Interviewer: The target is an HTH arsR-type domain-containing protein from Microbacterium: MIGANPIRASIVRLLAQSSEPKTTGDIERELGGVTYQTVFRHIRELEAEGIVTSNARENRGGQRVLYTVDRDALRRELDEYSRYLLGESHEGDDAI

The starting design is a 68-residue minibinder: SDDDKLIDKVLAAIFDGDGDYKSAFEEIKETGNKELALRLYSILKEYGADEKILKEIEKVIAEIIKSQ

In silico complex, binder last:
């Protein structure tokens, strides 16, 4: 869950509030207090979850990787989590 | 630490396009620090660096071992 990890939430918020795609290094510098490797791990997880997208090929070497948030995916995940917390999960939506 | 700084320099060169990763590999080779080179290889493999880059760090490791 995005909100359970303050570093993940901060990355998503930073990308969502930005008009420009960002590198891992941009995110590290703007957040502060986290390592490059920590940012990279979280952003790779967010990308695998579909919350963040990048311009990267399957193999990433030798190119500048830029990340953005997928706002529709983010909204769907937050809405699903909200329904879970309120006890509303599985009410017809998942049946289709 | 100096090792962590060098690792971050390599990662930024490869994944952010920030600098030249080959010059960083030369710095690692000159340190003669096999453990650092192996640690970096493991990180690059985990982070999905392409095969060309993995083979380049393998050569750096081999040269360090040969020189020791």
């Amino acid at each position: 869950m995005i909100g359970a990890n303050p570093i993940r939430a901060s990355i998503v918020r930073l990308l969502a509030q930005s008009s420009e795609p960002k590198t891992t290094g941009d995110i590290e510098r703007e957040l502060g207090g986290v390592t490059y490797q920590t940012v990279f791990r979280h952003i790779r997880e967010l990308e695998a979850e579909g919350i963040v997208t990048s311009n990267a090929r399957e193999n990433r070497g030798g190119q500048r990787v830029l990340y953005t948030v997928d706002r529709d995916a983010l909204r769907r995940e937050l809405d699903e989590y909200s329904r879970y917390l309120l006890g509303e999960s599985h009410e017809g939506d998942d049946a289709i | 630490s100096d090792d962590d700084k060098l690792i971050d320099k390599v990662l930024a060169a490869i994944f952010d396009g920030d600098g030249d990763y080959k010059s960083a590999f030369e710095e690692i080779k000159e340190t003669g620090n096999k453990e650092l080179a192996l640690r970096l290889y493991s990180i690059l493999k985990e982070y999905g660096a392409d095969e060309k880059i993995l083979k380049e760090i393998e050569k750096v490791i081999a040269e360090i071992i040969k020189s020791q």

Where do they meet?

Designer: On the target's helical residues Glu28, Tyr36, Gln37, Phe40 and Arg44, and its loop from Arg57 to Val65. The structures are computed, as is every verdict on whether a mutation strengthens, weakens or preserves binding; nothing is measured.

Interviewer: The first trial puts tyrosine in place of Leu11, threonine in place of Asp16, histidine in place of Ile43 and glutamine in place of Tyr47.

Designer: Leu11 and Asp16, in the binder's first helix, contact target Tyr36; Ile43 grazes target Gln37, and Tyr47 rests on target Phe40. Predicted affinity falls sharply. No reliable pose emerges, and no single mutation can be blamed.

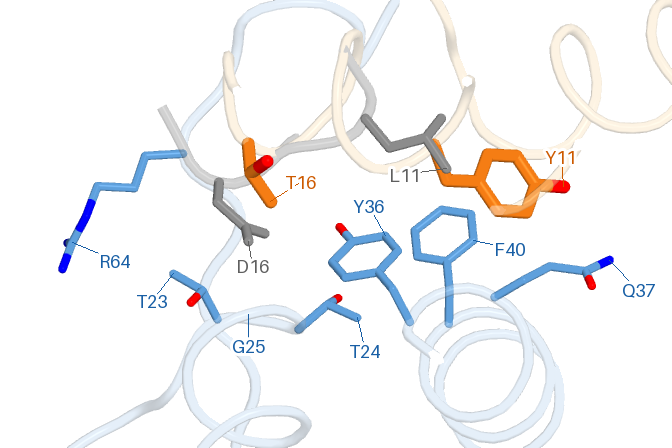
Threonine at 16 and tyrosine at 11 near target Tyr36 and Phe40, with old side chains gray, new ones orange and target residues blue. Each close-up shows one of several predicted models, with close polar atoms joined by dashes; the text follows the consensus of the predictions, so the two can differ.

Interviewer: What about arginine in place of Glu58?

Designer: Glu58, in the fourth helix, has no steady target contact. Predicted affinity is essentially unchanged. Arginine finds no partner either, and the parent sequence stays.

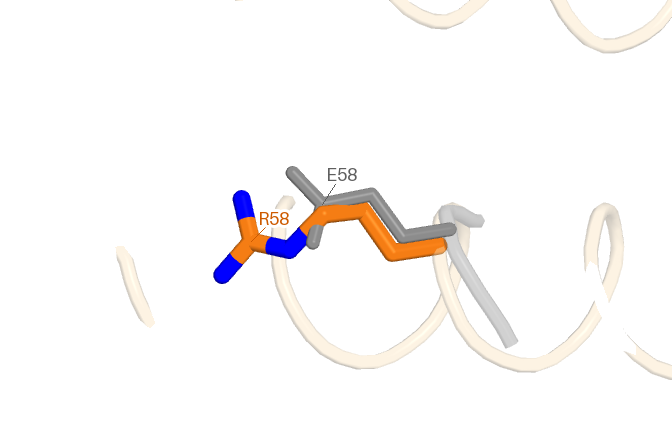
Arginine at 58, with no target residue close enough to draw.

Interviewer: And leucine in place of Ala12?

Designer: Ala12 lies against target Tyr36. The variant is predicted to bind more weakly. Its placement is uncertain, but a branched, greasy side chain may suit the charged surroundings poorly.

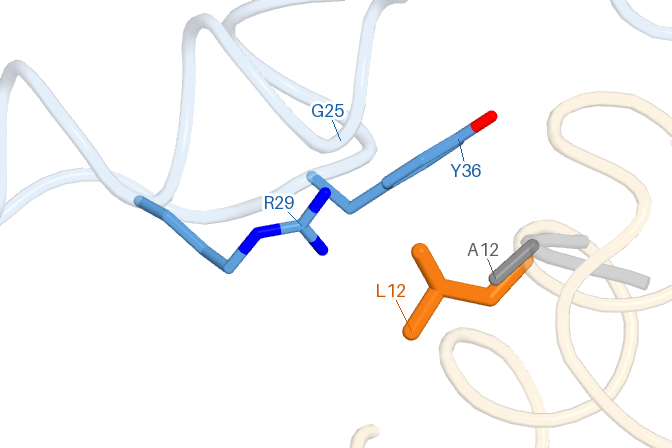
Leucine at 12 near target Gly25, Arg29 and Tyr36.

Interviewer: Next come asparagine in place of Asp8, arginine in place of Tyr47, asparagine in place of Asp50 and leucine in place of Ile57.

Designer: Asp8 touches target Tyr36, close to the like-charged Glu28. Tyr47 meets target Phe40 and Arg44, Asp50 lies on the target's loop, and Ile57 has no lasting contact. The combination is expected to enhance affinity and becomes the parent sequence. Asn8 hydrogen-bonds to target Gln37, Arg47 to target Tyr67 and Phe40's backbone, and Asn50's backbone to that of target Arg60. Leu57 stays uninvolved. Less repulsion and new hydrogen bonds may outweigh placing Arg47 near target arginines, though no mutation is isolated.

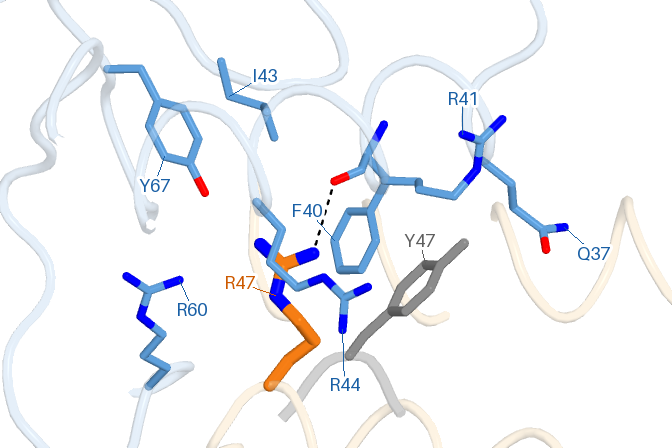
Arginine at 47 among target Phe40, Arg44, Arg60 and Tyr67.

Interviewer: What of serine in place of Asp4, glutamate in place of Leu11, leucine in place of Asp16 and serine in place of Arg47?

Designer: Asp4 hydrogen-bonds to target Gln37, Leu11 now sits on target Tyr36 and Phe40, and Asp16 and Arg47 each make hydrogen bonds. Predicted affinity falls steeply. The model cannot place this binder confidently; removing both polar and hydrophobic anchors is a plausible cause.

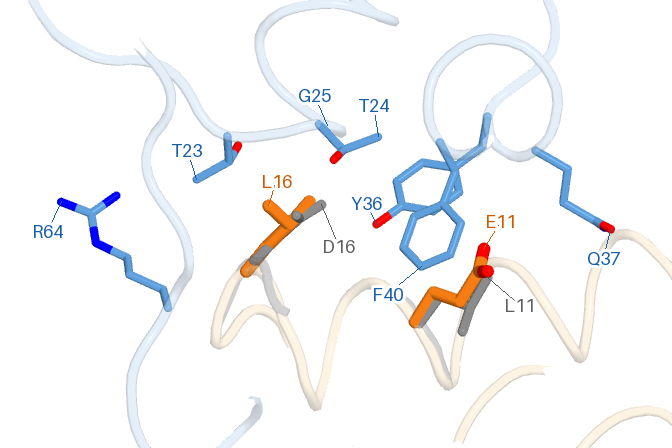
Leucine at 16 and glutamate at 11, overlaid on the earlier pose near target Tyr36 and Phe40.

Interviewer: Threonine in place of Glu46?

Designer: Glu46, in the third helix, forms a salt bridge with target Arg44. The mutation is expected to reduce affinity. Threonine only brushes Arg44, and neighbouring Gly48 loses its backbone bond to target Arg60. The missing charge probably matters.

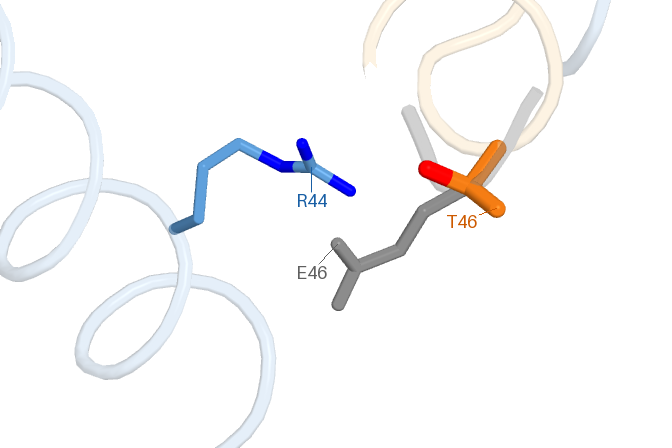
Threonine at 46 beside target Arg44.

Interviewer: How does phenylalanine in place of Asp16 fare?

Designer: Asp16 hydrogen-bonds to target Tyr36 and the backbone of target Thr24 and Gly25. The variant is predicted to bind far more weakly. It has no dependable pose, perhaps because a bulky ring cannot accept those bonds.

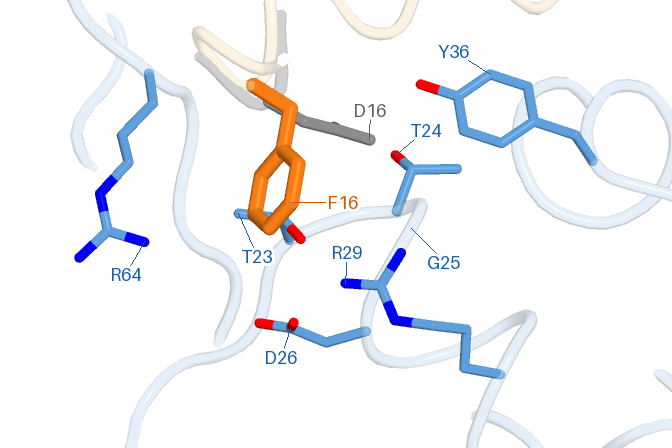
Phenylalanine at 16, overlaid on the earlier pose near target Thr24, Gly25 and Tyr36.

Interviewer: Now serine in place of Asn8, methionine in place of Ile14, arginine in place of Phe15 and phenylalanine in place of Gly17.

Designer: Asn8 bonds to target Gln37, Phe15 nestles among target Phe40, Arg60 and Val65, and Ile14 and Gly17 skim the target's loop. A large fall in affinity is predicted. No convincing complex forms. Arginine beside target Arg60 could be unfavourable, but the effects are inseparable.

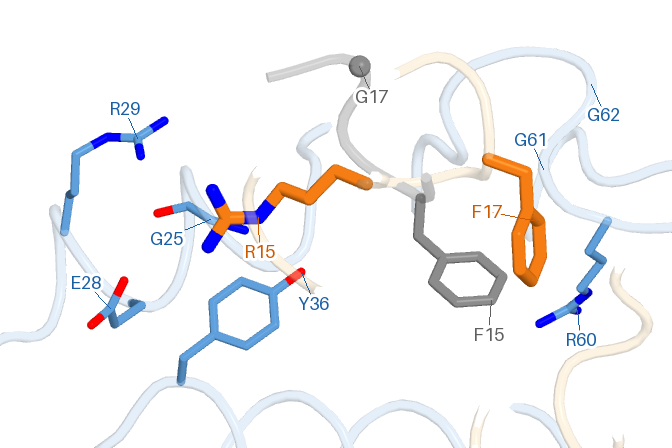
Arginine at 15 and phenylalanine at 17, overlaid on the earlier pose near target Arg29, Tyr36 and Arg60.

Interviewer: And glutamate in place of Asp16?

Designer: Here again the aspartate bonds to the target's backbone and Tyr36. Predicted affinity falls a long way. The pose is unresolved although the charge is kept, suggesting that aspartate's exact reach matters.

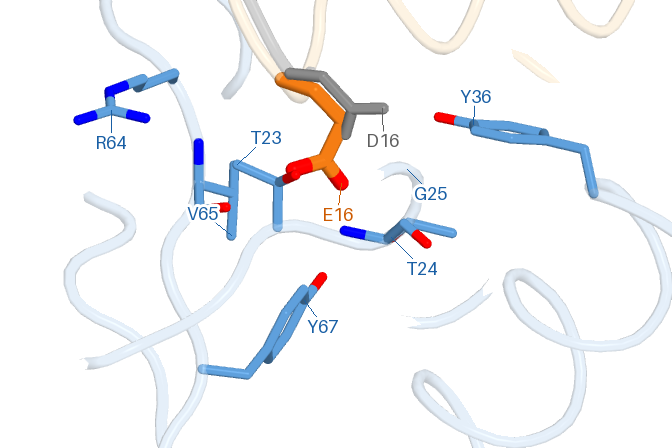
Glutamate at 16, overlaid on the earlier pose near target Thr24, Gly25 and Tyr36.

Interviewer: What about glutamate in place of Leu11, alone?

Designer: Leu11 covers target Tyr36 and Phe40. This is expected to reduce affinity greatly. No trustworthy pose results; burying a charge against aromatic rings is probably costly.

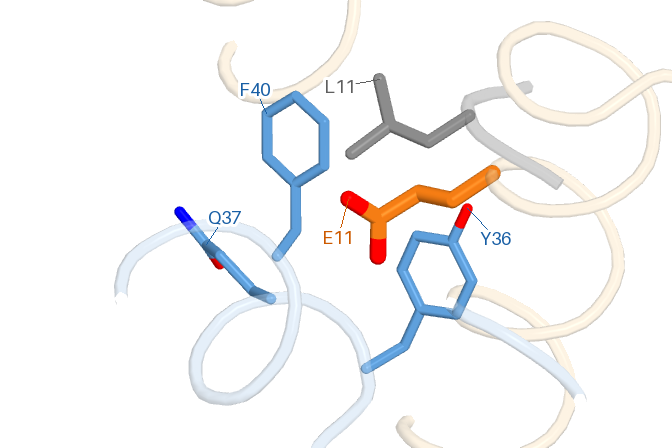
Glutamate at 11 near target Tyr36, Gln37 and Phe40.

Interviewer: Glycine in place of Ala49?

Designer: This loop alanine only grazes target Asn59 and Arg60. The binder is predicted to bind more weakly. Its Gly48 and Asn50 lose their backbone bonds to target Arg60, so glycine may make the loop too flexible.

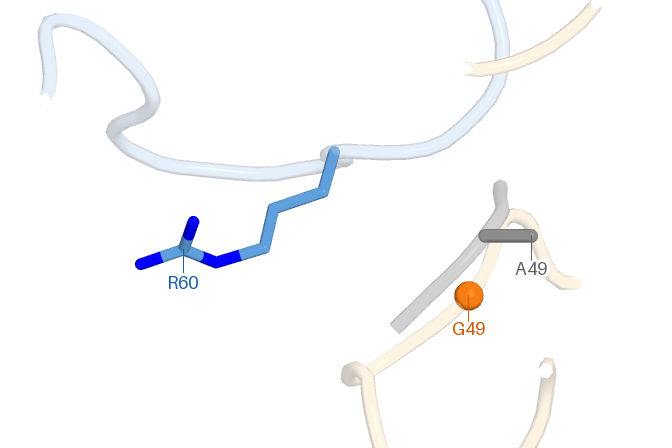
Glycine at 49 near target Arg60.

Interviewer: And methionine in place of Glu46?

Designer: The glutamate pairs with target Arg44. Predicted affinity falls. Methionine, like threonine, hardly reaches Arg44, so length apparently cannot substitute for charge.

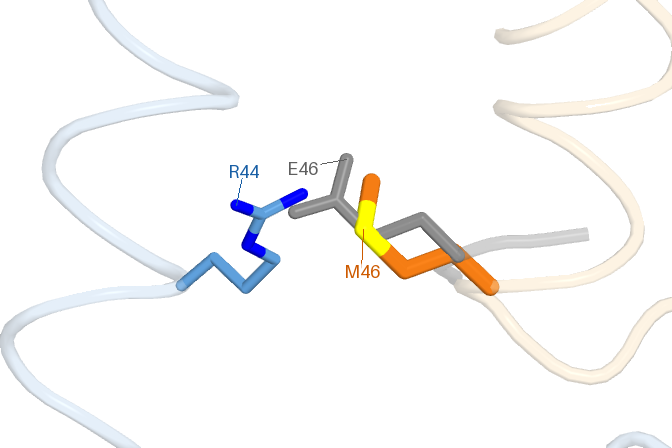
Methionine at 46 beside target Arg44.

Interviewer: What happens with arginine in place of Ala12?

Designer: Alanine's contact is with target Tyr36. This variant is predicted to bind much more tightly, and becomes the parent sequence. Arg12 still lies on Tyr36 and adds a salt bridge to target Glu28, despite target Arg29 nearby. Leucine could not offer that pairing, which likely explains the difference. Binder Ile14 also gains a backbone bond to target Gly62.

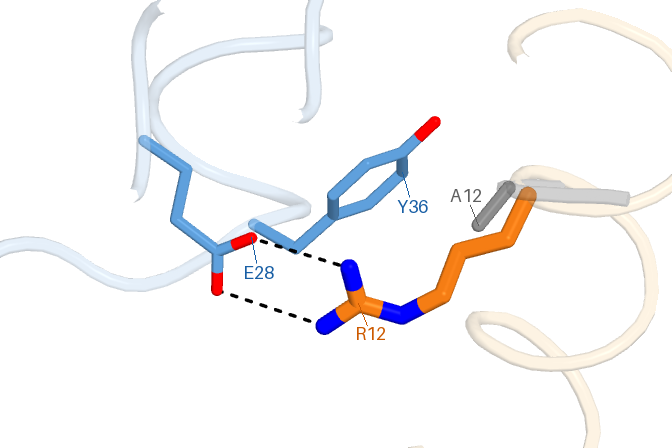
Arginine at 12 with target Glu28 and Tyr36.

Interviewer: Isoleucine in place of Phe15?

Designer: The ring contacts target Phe40, Arg60 and Val65. Predicted affinity falls markedly. Isoleucine keeps Phe40 and Val65 but loses Arg60, and binder Glu46 no longer packs against target Arg44. The flat ring probably fills this space better.

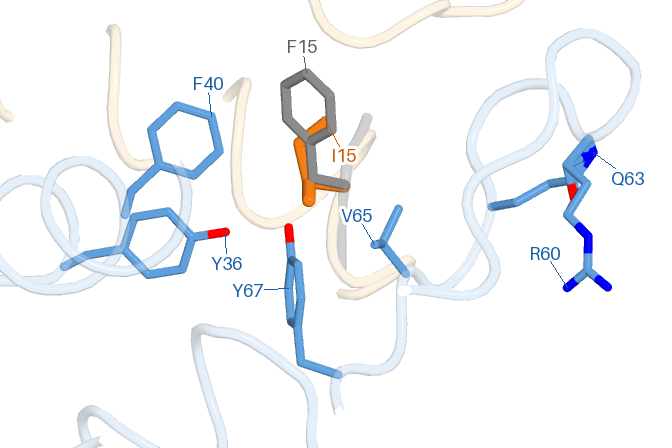
Isoleucine at 15 among target Phe40, Arg60 and Val65.

Interviewer: Take arginine in place of Leu11, tyrosine in place of Phe15, methionine in place of Arg47 and isoleucine in place of Asn50.

Designer: Leu11, Phe15 and Arg47 all touch target Phe40, while Asn50 bonds to target Arg60's backbone. The set is expected to reduce affinity severely. Arg11 loses Phe40, Tyr15 stops packing on Arg60 and Val65, and Met47 and Ile50 lack their predecessors' hydrogen bonds. Any of these losses could contribute.

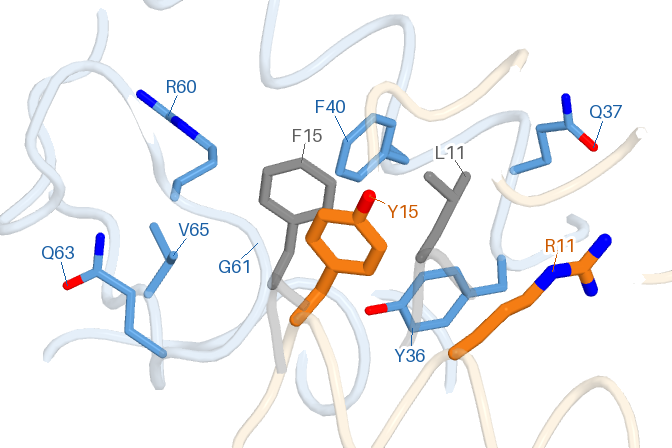
Tyrosine at 15 and arginine at 11 near target Tyr36, Phe40 and Gly61.

Interviewer: Alanine in place of Lys55?

Designer: Lys55, in the fourth helix, makes no stable contact. Predicted affinity holds about level. Alanine is equally uninvolved, and although Ile14's bond to target Gly62 disappears, little seems to follow. The parent sequence is retained.

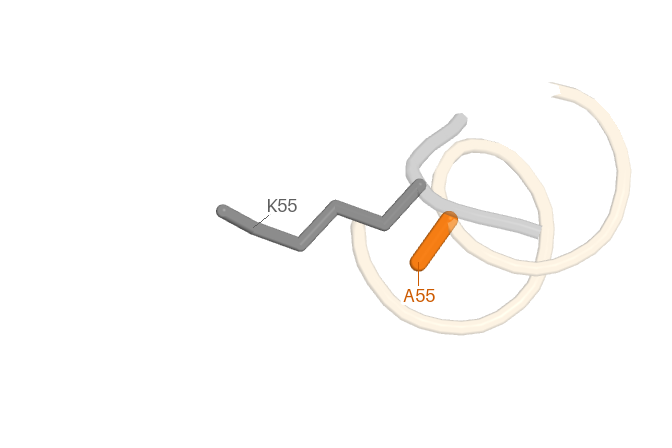
Alanine at 55, with no target residue near enough to show.

Interviewer: And valine in place of Ile14?

Designer: Ile14 meets target Gly62 through its backbone. The variant is predicted to bind much more weakly. Valine just skims target Gln63, and binder Phe15 and Arg47 lose contacts with target Arg60. The contacts don't fully explain so large an effect, since the Gly62 bond also vanished in the previous trial.

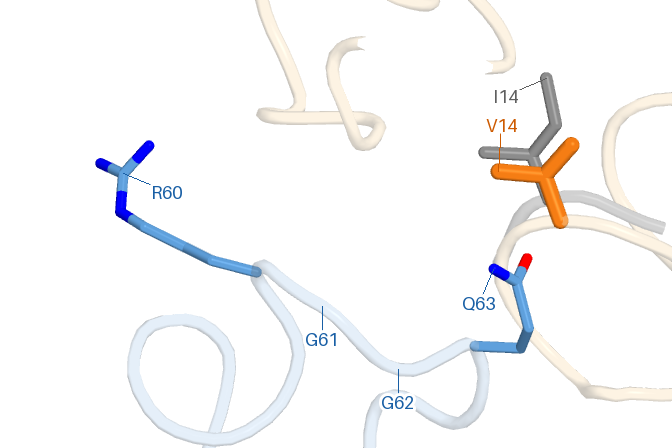
Valine at 14 beside target Arg60, Gly62 and Gln63.

Interviewer: What about glutamate in place of Asp4, proline in place of Arg12, glutamine in place of Arg47 and aspartate in place of Asn50?

Designer: These contact target Gln37, Glu28, Tyr67 and Arg60, respectively. Predicted affinity falls heavily. Glu4 scarcely touches Gln37, Gln47 bonds to target Arg44 rather than Tyr67, and Asp50 keeps its backbone bond. The salt bridges to target Glu28 and Arg44 both vanish, and proline may distort the helix, though blame cannot be apportioned.

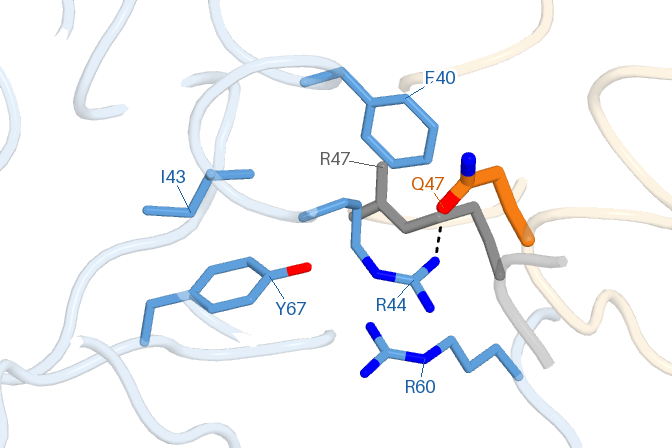
Glutamine at 47 near target Phe40, Arg44 and Tyr67.

Interviewer: Which design comes out best?

Designer: The one carrying Asn8, Arg12, Arg47, Asn50 and Leu57, predicted to bind far more tightly than the start: SDDDKLINKVLRAIFDGDGDYKSAFEEIKETGNKELALRLYSILKERGANEKILKELEKVIAEIIKSQ

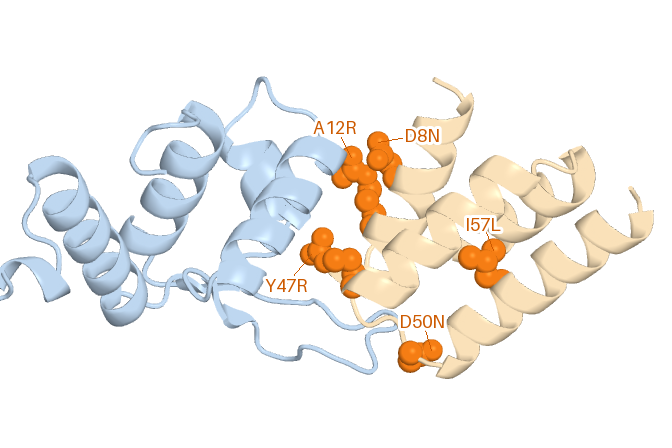
The final complex, with the target pale blue, the binder pale orange and changed side chains as orange spheres.

Interviewer: So what does this target want from a binder?

Designer: The predictions favor leucine at 11 and phenylalanine at 15 against the target's aromatic patch, with aspartate at 16 bonding to its backbone and Tyr36. Around these, they favor arginine at 12 for target Glu28, glutamate at 46 for target Arg44, and isoleucine at 14 and alanine at 49 beside the target's loop. Asn8, Arg47 and Asn50 add hydrogen bonds, but are supported only as a group, and the tested positions 55 and 58 look tolerant. Avoid burying a charge at 11, removing the charge at 46, loosening the loop at 49, or assuming that similar side chains are interchangeable at 14, 15 and 16.